Interviewer: The target is the type I-B CRISPR-associated protein Cas5 from Bacteroidota.

Target sequence: MQLISFDLQSNFGFFRKPETNNTLNVSYNMIHKPALLGILGAIIGLAGYRKKGELPEYYEKLADLKIGISPLDHDNGNFSKTPIKYSNTVGYANKGTNFLTEELTLISPKYRVYLLIDEAIETQRRLLRNLETGNSEFIPYFGKNEFTAWWDKQSVLKYNYTLAELNRHKSVPILSLFVKNQNITKNSEVAEVDFLSEWESDENPFMYFERLPVGFNLDLMQYQLEEMVFSNYEIKNAHTLQNLYHLTTENRYVQLH

Starting minibinder: MERLLEKFERGFRSHLRQLEYLIREYRRTRDPEERRHYREEIEFMLRLMVRFVELFLEKLARQ

Predicted complex (target, then binder):
Amino acid sequence: MQLISFDLQSNFGFFRKPETNNTLNVSYNMIHKPALLGILGAIIGLAGYRKKGELPEYYEKLADLKIGISPLDHDNGNFSKTPIKYSNTVGYANKGTNFLTEELTLISPKYRVYLLIDEAIETQRRLLRNLETGNSEFIPYFGKNEFTAWWDKQSVLKYNYTLAELNRHKSVPILSLFVKNQNITKNSEVAEVDFLSEWESDENPFMYFERLPVGFNLDLMQYQLEEMVFSNYEIKNAHTLQNLYHLTTENRYVQLH
Amino acid sequence: MERLLEKFERGFRSHLRQLEYLIREYRRTRDPEERRHYREEIEFMLRLMVRFVELFLEKLARQ
């Protein structure tokens, strides 16, 4: 098992939220696991479409891959956004009439993607090789195919790591998005913000929340969502978080999903 | 004093921006489950901001 990261970016991104029916469509600000699996699948040449009612090949083969995400070059977790107008032709019956939609599109989104790679699994071994060499079988993109995504092969880092073993009440810095409400103890303790941690530093404190897809339920044709946090506050009771990894050289923590 | 005031100003603005984002998302979504989650996040963010102000006042009193 290897814990690695690479820095993935595009000039624009649009990870469509499915609940909008208005003329302004919005994007998730953070790339999420379902979208990232599609990108990783493109890198190693896995199919994006199968028959109706089936999950994409990339989802099926990569769903067990543990992934952590941290925004880069961000403003307290946020990327700048701009509305982009698109004309939709609604069939031939509406000749000379365009239906205008707007998409609130991310500008210059960039993410550090953490992966727990099992080289015993061929697809994951191939993924690592392609990331390290800068090769991609298909062109990856951030939500729309005109928003091509890329990474610099020099951004691929390998980490010394352990599964986190934390004392109760110890506050730790978490670099990645993490699920706010995971609880691994029976005594109802939860991970919570150490409000004093960033007040004592020179950095501007912030807290970012977003409800993000972590999977897809085929029977319901819906994203499975979790409440995610990104912050420079330290987190108390982090021992209650599942899949928290200690980057031992950096003395920092990432949660993988 | 000057450093303390600067920290408060920057921090409060940062938290306020996140609160404004959450309120916008609450207003735009129609799914009842999503609205409930944003409402909970708005409440959490308000509590965080109260704590941030309380800590500032404590530090100011010690100046």
């Amino acid at each position: 098992m290897q814990l690695i990261s690479f820095d993935l970016q595009s000039n624009f991104g649009f990870f469509r939220k499915p609940e909008t029916n208005n003329t302004l469509n919005v994007s998730y600000n953070m790339i999420h696991k379902p979208a990232l699996l599609g990108i990783l699948g493109a890198i190693i040449g896995l199919a994006g479409y199968r028959k109706k009612g089936e999950l994409p090949e990339y989802y099926e083969k990569l769903a067990d891959l543990k992934i952590g995400i941290s925004p880069l070059d961000h403003d307290n977790g946020n990327f700048s956004k701009t509305p982009i107008k698109y004309s939709n032709t609604v069939g031939y019956a509406n000749k000379g009439t365009n239906f205008l939609t707007e998409e609130l599109t991310l500008i210059s989104p960039k993410y550090r993607v953490y992966l727990l790679i099992d080289e015993a699994i061929e697809t994951q071994r191939r993924l690592l090789r392609n990331l390290e060499t800068g090769n991609s079988e298909f062109i990856p993109y951030f939500g729309k195919n005109e928003f091509t995504a890329w990474w610099d092969k020099q951004s691929v880092l390998k980490y010394n790591y352990t599964l986190a073993e934390l004392n109760r009440h110890k506050s730790v810095p978490i670099l990645s998005l993490f699920v706010k409400n995971q609880n691994i103890t029976k005594n109802s303790e939860v991970a919570e913000v150490d409000f004093l941690s960033e007040w004592e530093s020179d950095e501007n404190p912030f807290m970012y929340f977003e409800r993000l897809p972590v999977g897809f339920n085929l029977d319901l044709m819906q994203y499975q969502l979790e409440e995610m946090v990104f912050s420079n506050y330290e987190i108390k009771n982090a021992h209650t978080l599942q899949n928290l990894y200690h980057l031992t050289t950096e003395n920092r923590y990432v949660q993988l999903h | 004093m000057e450093r303390l005031l600067e920290k408060f100003e920057r921090g409060f603005r940062s938290h306020l921006r996140q609160l404004e984002y959450l309120i916008r998302e609450y207003r735009r979504t129609r799914d009842p489950e999503e609205r409930r989650h944003y409402r909970e996040e708005i409440e959490f963010m308000l509590r965080l901001m109260v704590r941030f102000v309380e800590l500032f006042l404590e530090k100011l009193a010690r100046q």

Designer: All structures and binding outcomes here are computed, not measured.

Interviewer: What does Gln18→Leu do in the binder's first helix?

Designer: Gln18 rests against the target's Tyr208 and hydrogen-bonds to its Phe209 backbone. The mutation is predicted to be damaging, and no reliable binding arrangement emerges. Leucine's side chain cannot hydrogen-bond, which probably matters beside exposed backbone.

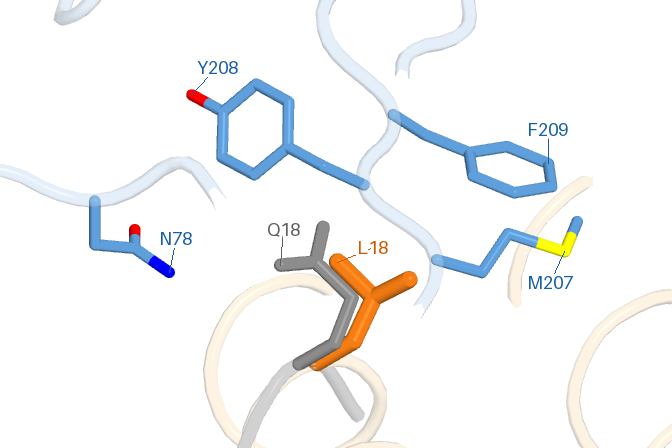
Gln18→Leu near target Tyr208 and Phe209, with the old side chain gray, the new one orange and target residues blue. Dashes in these pictures mark polar contacts in a single prediction; some don't hold up in repeat predictions, and the text doesn't count them.

Interviewer: And Arg17→Lys, next door?

Designer: Arg17 forms a salt bridge with target Asp75. Predicted binding is unchanged. Lysine keeps both the positive charge and the bridge, but without a gain, arginine stays.

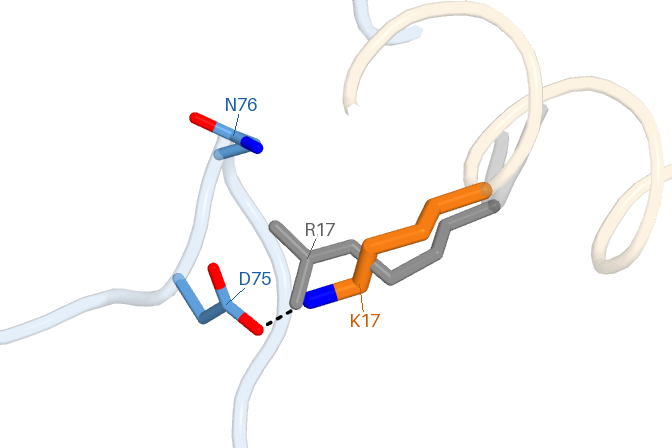
Arg17→Lys beside target Asp75 and Asn76.

Interviewer: What about Leu4→Trp + Leu48→Trp + Phe56→Arg?

Designer: Leu4 in the first helix and Phe56 in the second touch target Trp199, while Leu48 meets target Phe195, Met207 and Tyr233. This variant is expected to be a weaker binder, and its placement is uncertain. Crowding or a charge among nonpolar groups could be responsible, but no single mutation can be blamed.

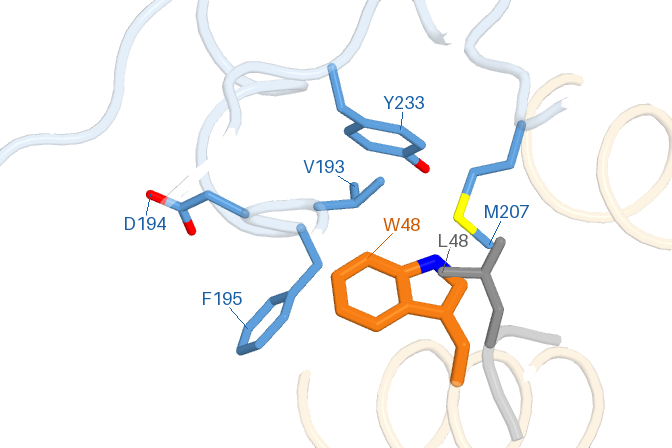
Leu48→Trp among target Phe195, Met207 and Tyr233.

Interviewer: How does Glu33→Gln fare?

Designer: Glu33, in the second helix, has no lasting contact with the target. The mutation is predicted to be neutral. Glutamine makes none either, and despite some new packing elsewhere, it is not kept.

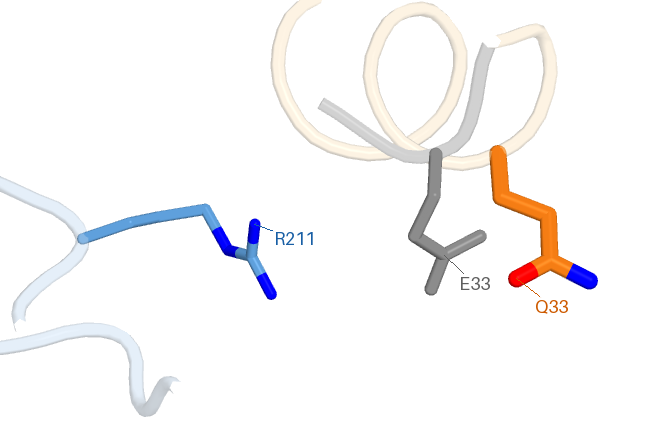
Glu33→Gln with target Arg211.

Interviewer: What happens with Arg17→Glu?

Designer: That reverses the charge paired with target Asp75, and it is predicted to be tolerated. Glutamate sits near a like charge, and binder Ser14 loses its hydrogen bond to target Asn76. The Asp75 bridge therefore seems dispensable, though the starting sequence remains the working design.

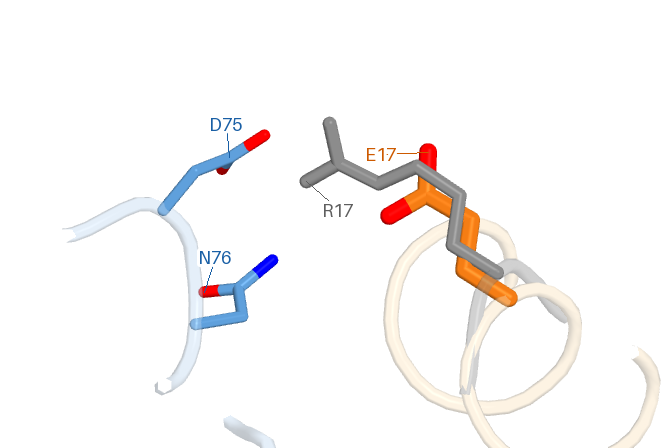
Arg17→Glu beside target Asp75 and Asn76.

Interviewer: And His15→Tyr?

Designer: His15, in the first helix, lies against target Pro205 and Tyr233, hydrogen-bonding to the latter. Computed binding goes down. There is no dependable structure to inspect, but the longer tyrosine may not fit where histidine does.

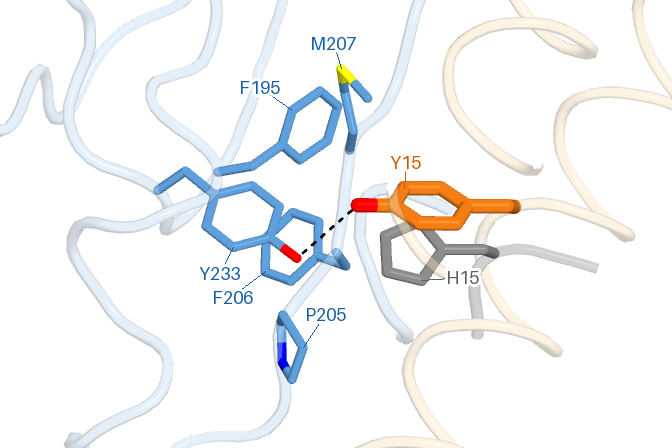
His15→Tyr near target Pro205 and Tyr233.

Interviewer: What does Leu22→Arg do?

Designer: Leu22, further along that helix, touches the ring of target Phe209. Predicted binding is reduced, with no clear docking position. This spot probably prefers a nonpolar side chain to a charged one.

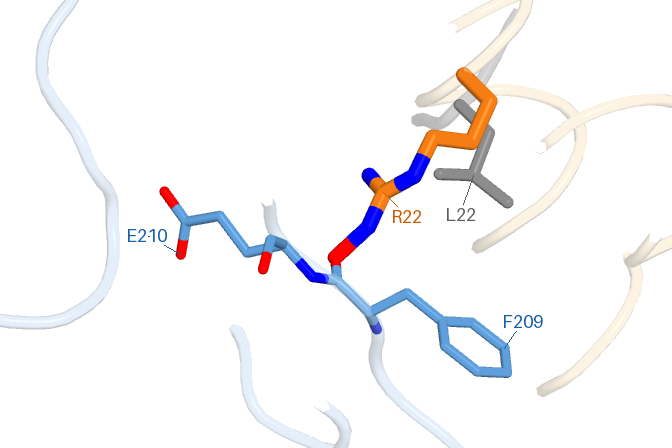
Leu22→Arg beside target Phe209 and Glu210.

Interviewer: How about Leu16→Glu + Phe52→His + Leu55→Gly?

Designer: Leu16 makes no consistent target contact. In the second helix, Phe52 meets target Trp199 and Pro205, and Leu55 meets target Phe195 and Leu196. The combination is predicted to be advantageous and becomes the working design. His52 stays against Trp199 and adds a hydrogen bond to target Glu198, Gly55 only grazes Trp199, and Glu16 stays off the interface. A ring that also hydrogen-bonds may suit this partly polar patch, but the mutations' contributions cannot be separated.

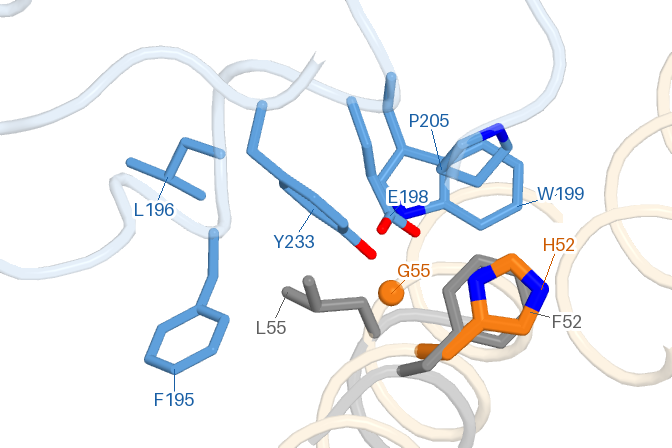
Phe52→His + Leu55→Gly near target Phe195, Glu198 and Trp199.

Interviewer: On that background, what about Leu22→Pro?

Designer: This replaces the leucine lying on target Phe209. It is predicted to be strongly deleterious, and the complex cannot be placed reliably. Proline probably distorts the helix as well as giving up leucine's packing.

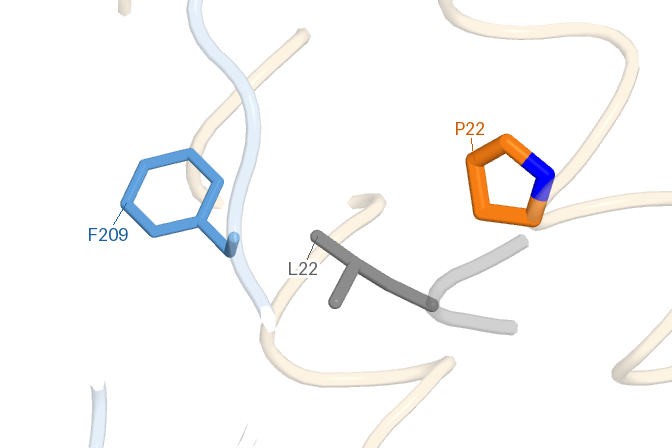
Leu22→Pro beside target Phe209.

Interviewer: And Met45→Thr?

Designer: Met45 reaches from the second helix to target Met207 and Phe209. Computed binding goes down. Threonine just brushes Phe209, and binder Leu22 loses its contact with that ring too. The short, branched side chain seems unable to fill this hydrophobic space.

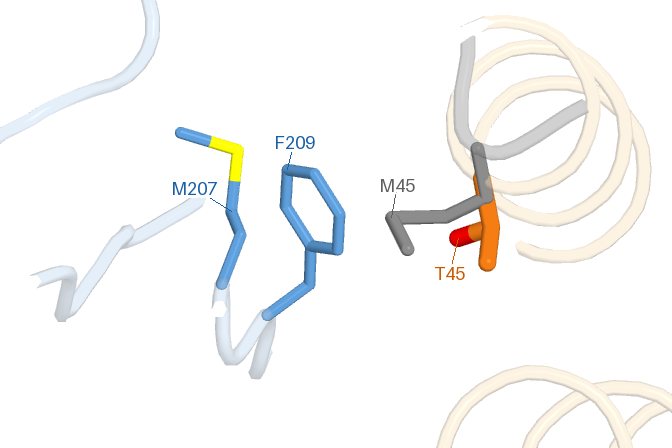
Met45→Thr with target Met207 and Phe209.

Interviewer: What comes of Ser14→Leu?

Designer: Ser14, in the first helix, hydrogen-bonds to target Asn76. The variant is expected to be a much weaker binder, with no trustworthy bound structure. Since Arg17→Glu loses that same bond without penalty, leucine's bulk is the likelier cause.

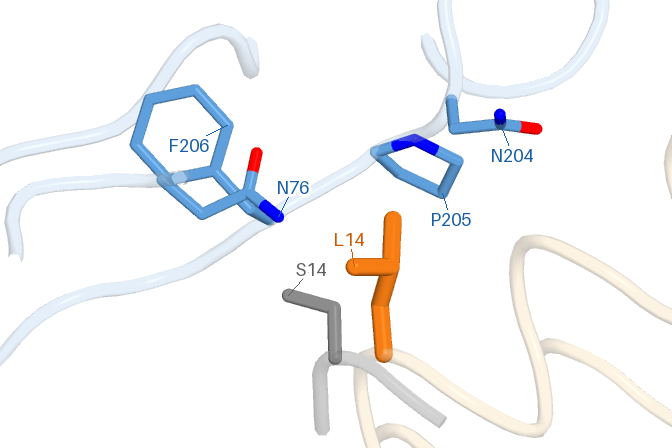
Ser14→Leu near target Asn76, Asn204 and Pro205.

Interviewer: How does Arg28→Phe compare?

Designer: Arg28, late in the first helix, has only a glancing contact with target Val26. Predicted binding is reduced. Phenylalanine finds no stable partner, and the small shifts elsewhere don't explain the loss.

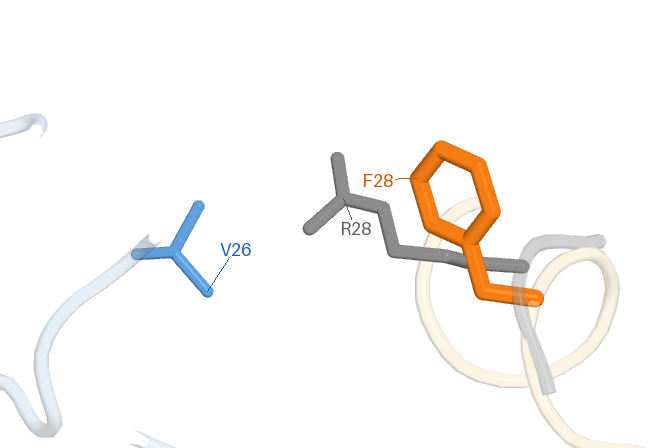
Arg28→Phe with target Val26.

Interviewer: And Gly11→Trp?

Designer: Gly11, also in the first helix, lightly touches target Pro205. The mutation is predicted to be severely damaging, leaving the binder's position unresolved. Glycine probably lets the helix approach the target loop closely, with no room for a large ring.

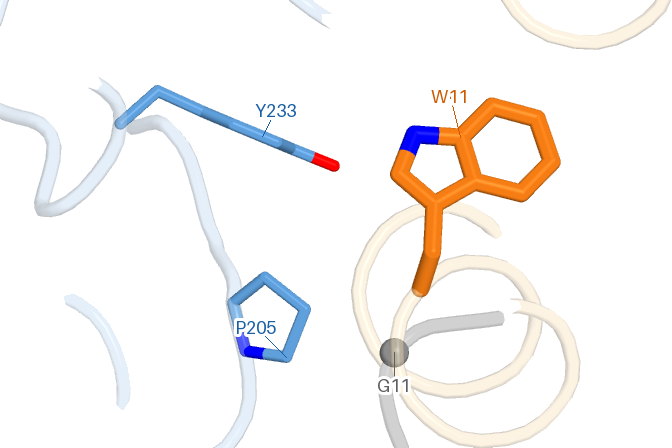
Gly11→Trp near target Pro205 and Tyr233.

Interviewer: What does His37→Phe do?

Designer: His37, in the second helix, leans on target Arg211. Computed binding goes up sharply, and the mutation joins the working design. Phe37 contacts target Phe209, Glu210, Arg211 and Glu227, while binder Gly11 and Ser14 gain hydrogen bonds to target Asn204 and the Pro205 backbone, respectively. The larger, nonpolar ring plausibly extends the cluster around Phe209 by covering the carbon portions of the charged side chains.

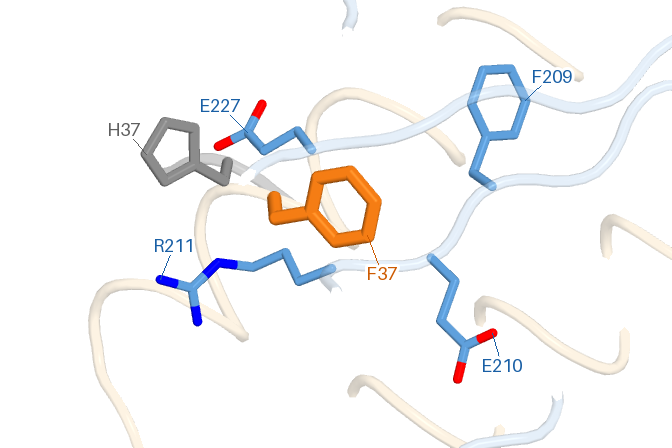
His37→Phe among target Phe209, Glu210, Arg211 and Glu227.

Interviewer: What about Gln18→Asp?

Designer: In the working design, Gln18 sits against target Met207 and Tyr208. Predicted binding is improved, so aspartate is carried forward. It touches target Phe206 and Met207 and hydrogen-bonds to Asn76 and the Met207 backbone. Nearby, binder Arg10 gains a hydrogen bond to target Asn204 as Gly11 loses its own. Together with the leucine result, this suggests the site favors a short hydrogen-bond acceptor.

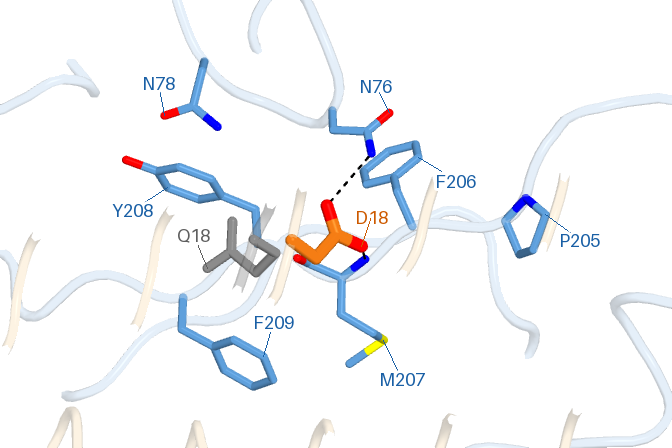
Gln18→Asp near target Asn76, Phe206 and Met207.

Interviewer: And Arg51→Lys?

Designer: Arg51, in the second helix, lies along target Phe195. The swap is predicted to be neutral and is not adopted. Lysine keeps the contact, presumably because either long side chain can rest on the ring.

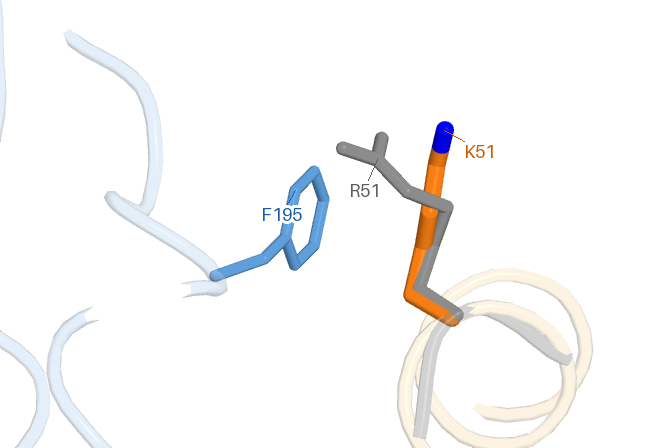
Arg51→Lys beside target Phe195.

Interviewer: Which design comes out best overall?

Designer: The one carrying Leu16→Glu + Gln18→Asp + His37→Phe + Phe52→His + Leu55→Gly. It is expected to be a much stronger binder than the start, and its interface is modelled with confidence.

Final sequence: MERLLEKFERGFRSHERDLEYLIREYRRTRDPEERRFYREEIEFMLRLMVRHVEGFLEKLARQ

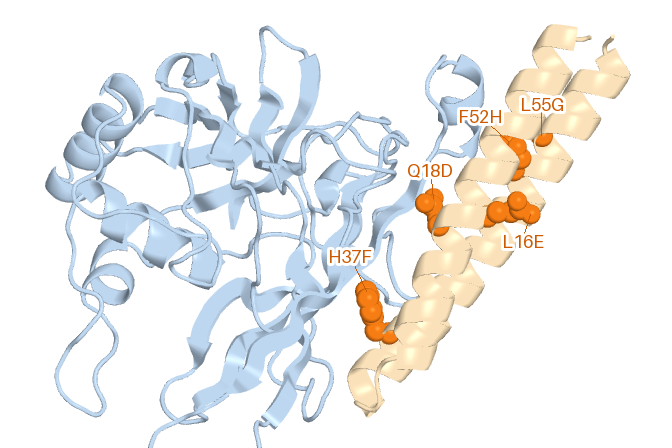
The final complex, with the target pale blue, the binder pale orange and side chains that differ from the start as orange spheres.

Interviewer: So what does this target want from a binder?

Designer: The predictions favor nonpolar cover over the target strand bearing Met207 and Phe209, supplied by binder Leu22, Phe37 and Met45, with Phe44 alongside. Along the first helix they favor small residues at 11 and 14, histidine at 15 against target Tyr233, and aspartate at 18 to bond with target Asn76 and the strand's backbone. Target Trp199 is met by binder Leu4, Lys7, His52, Phe56 and Lys59, although the support for His52 comes only from a combined change.

Positions 17, 33 and 51 accept the substitutions tried. The predictions argue against bulk at 11, 14 or 15, leucine at 18, arginine or proline at 22, phenylalanine at 28, and a short side chain such as threonine at 45.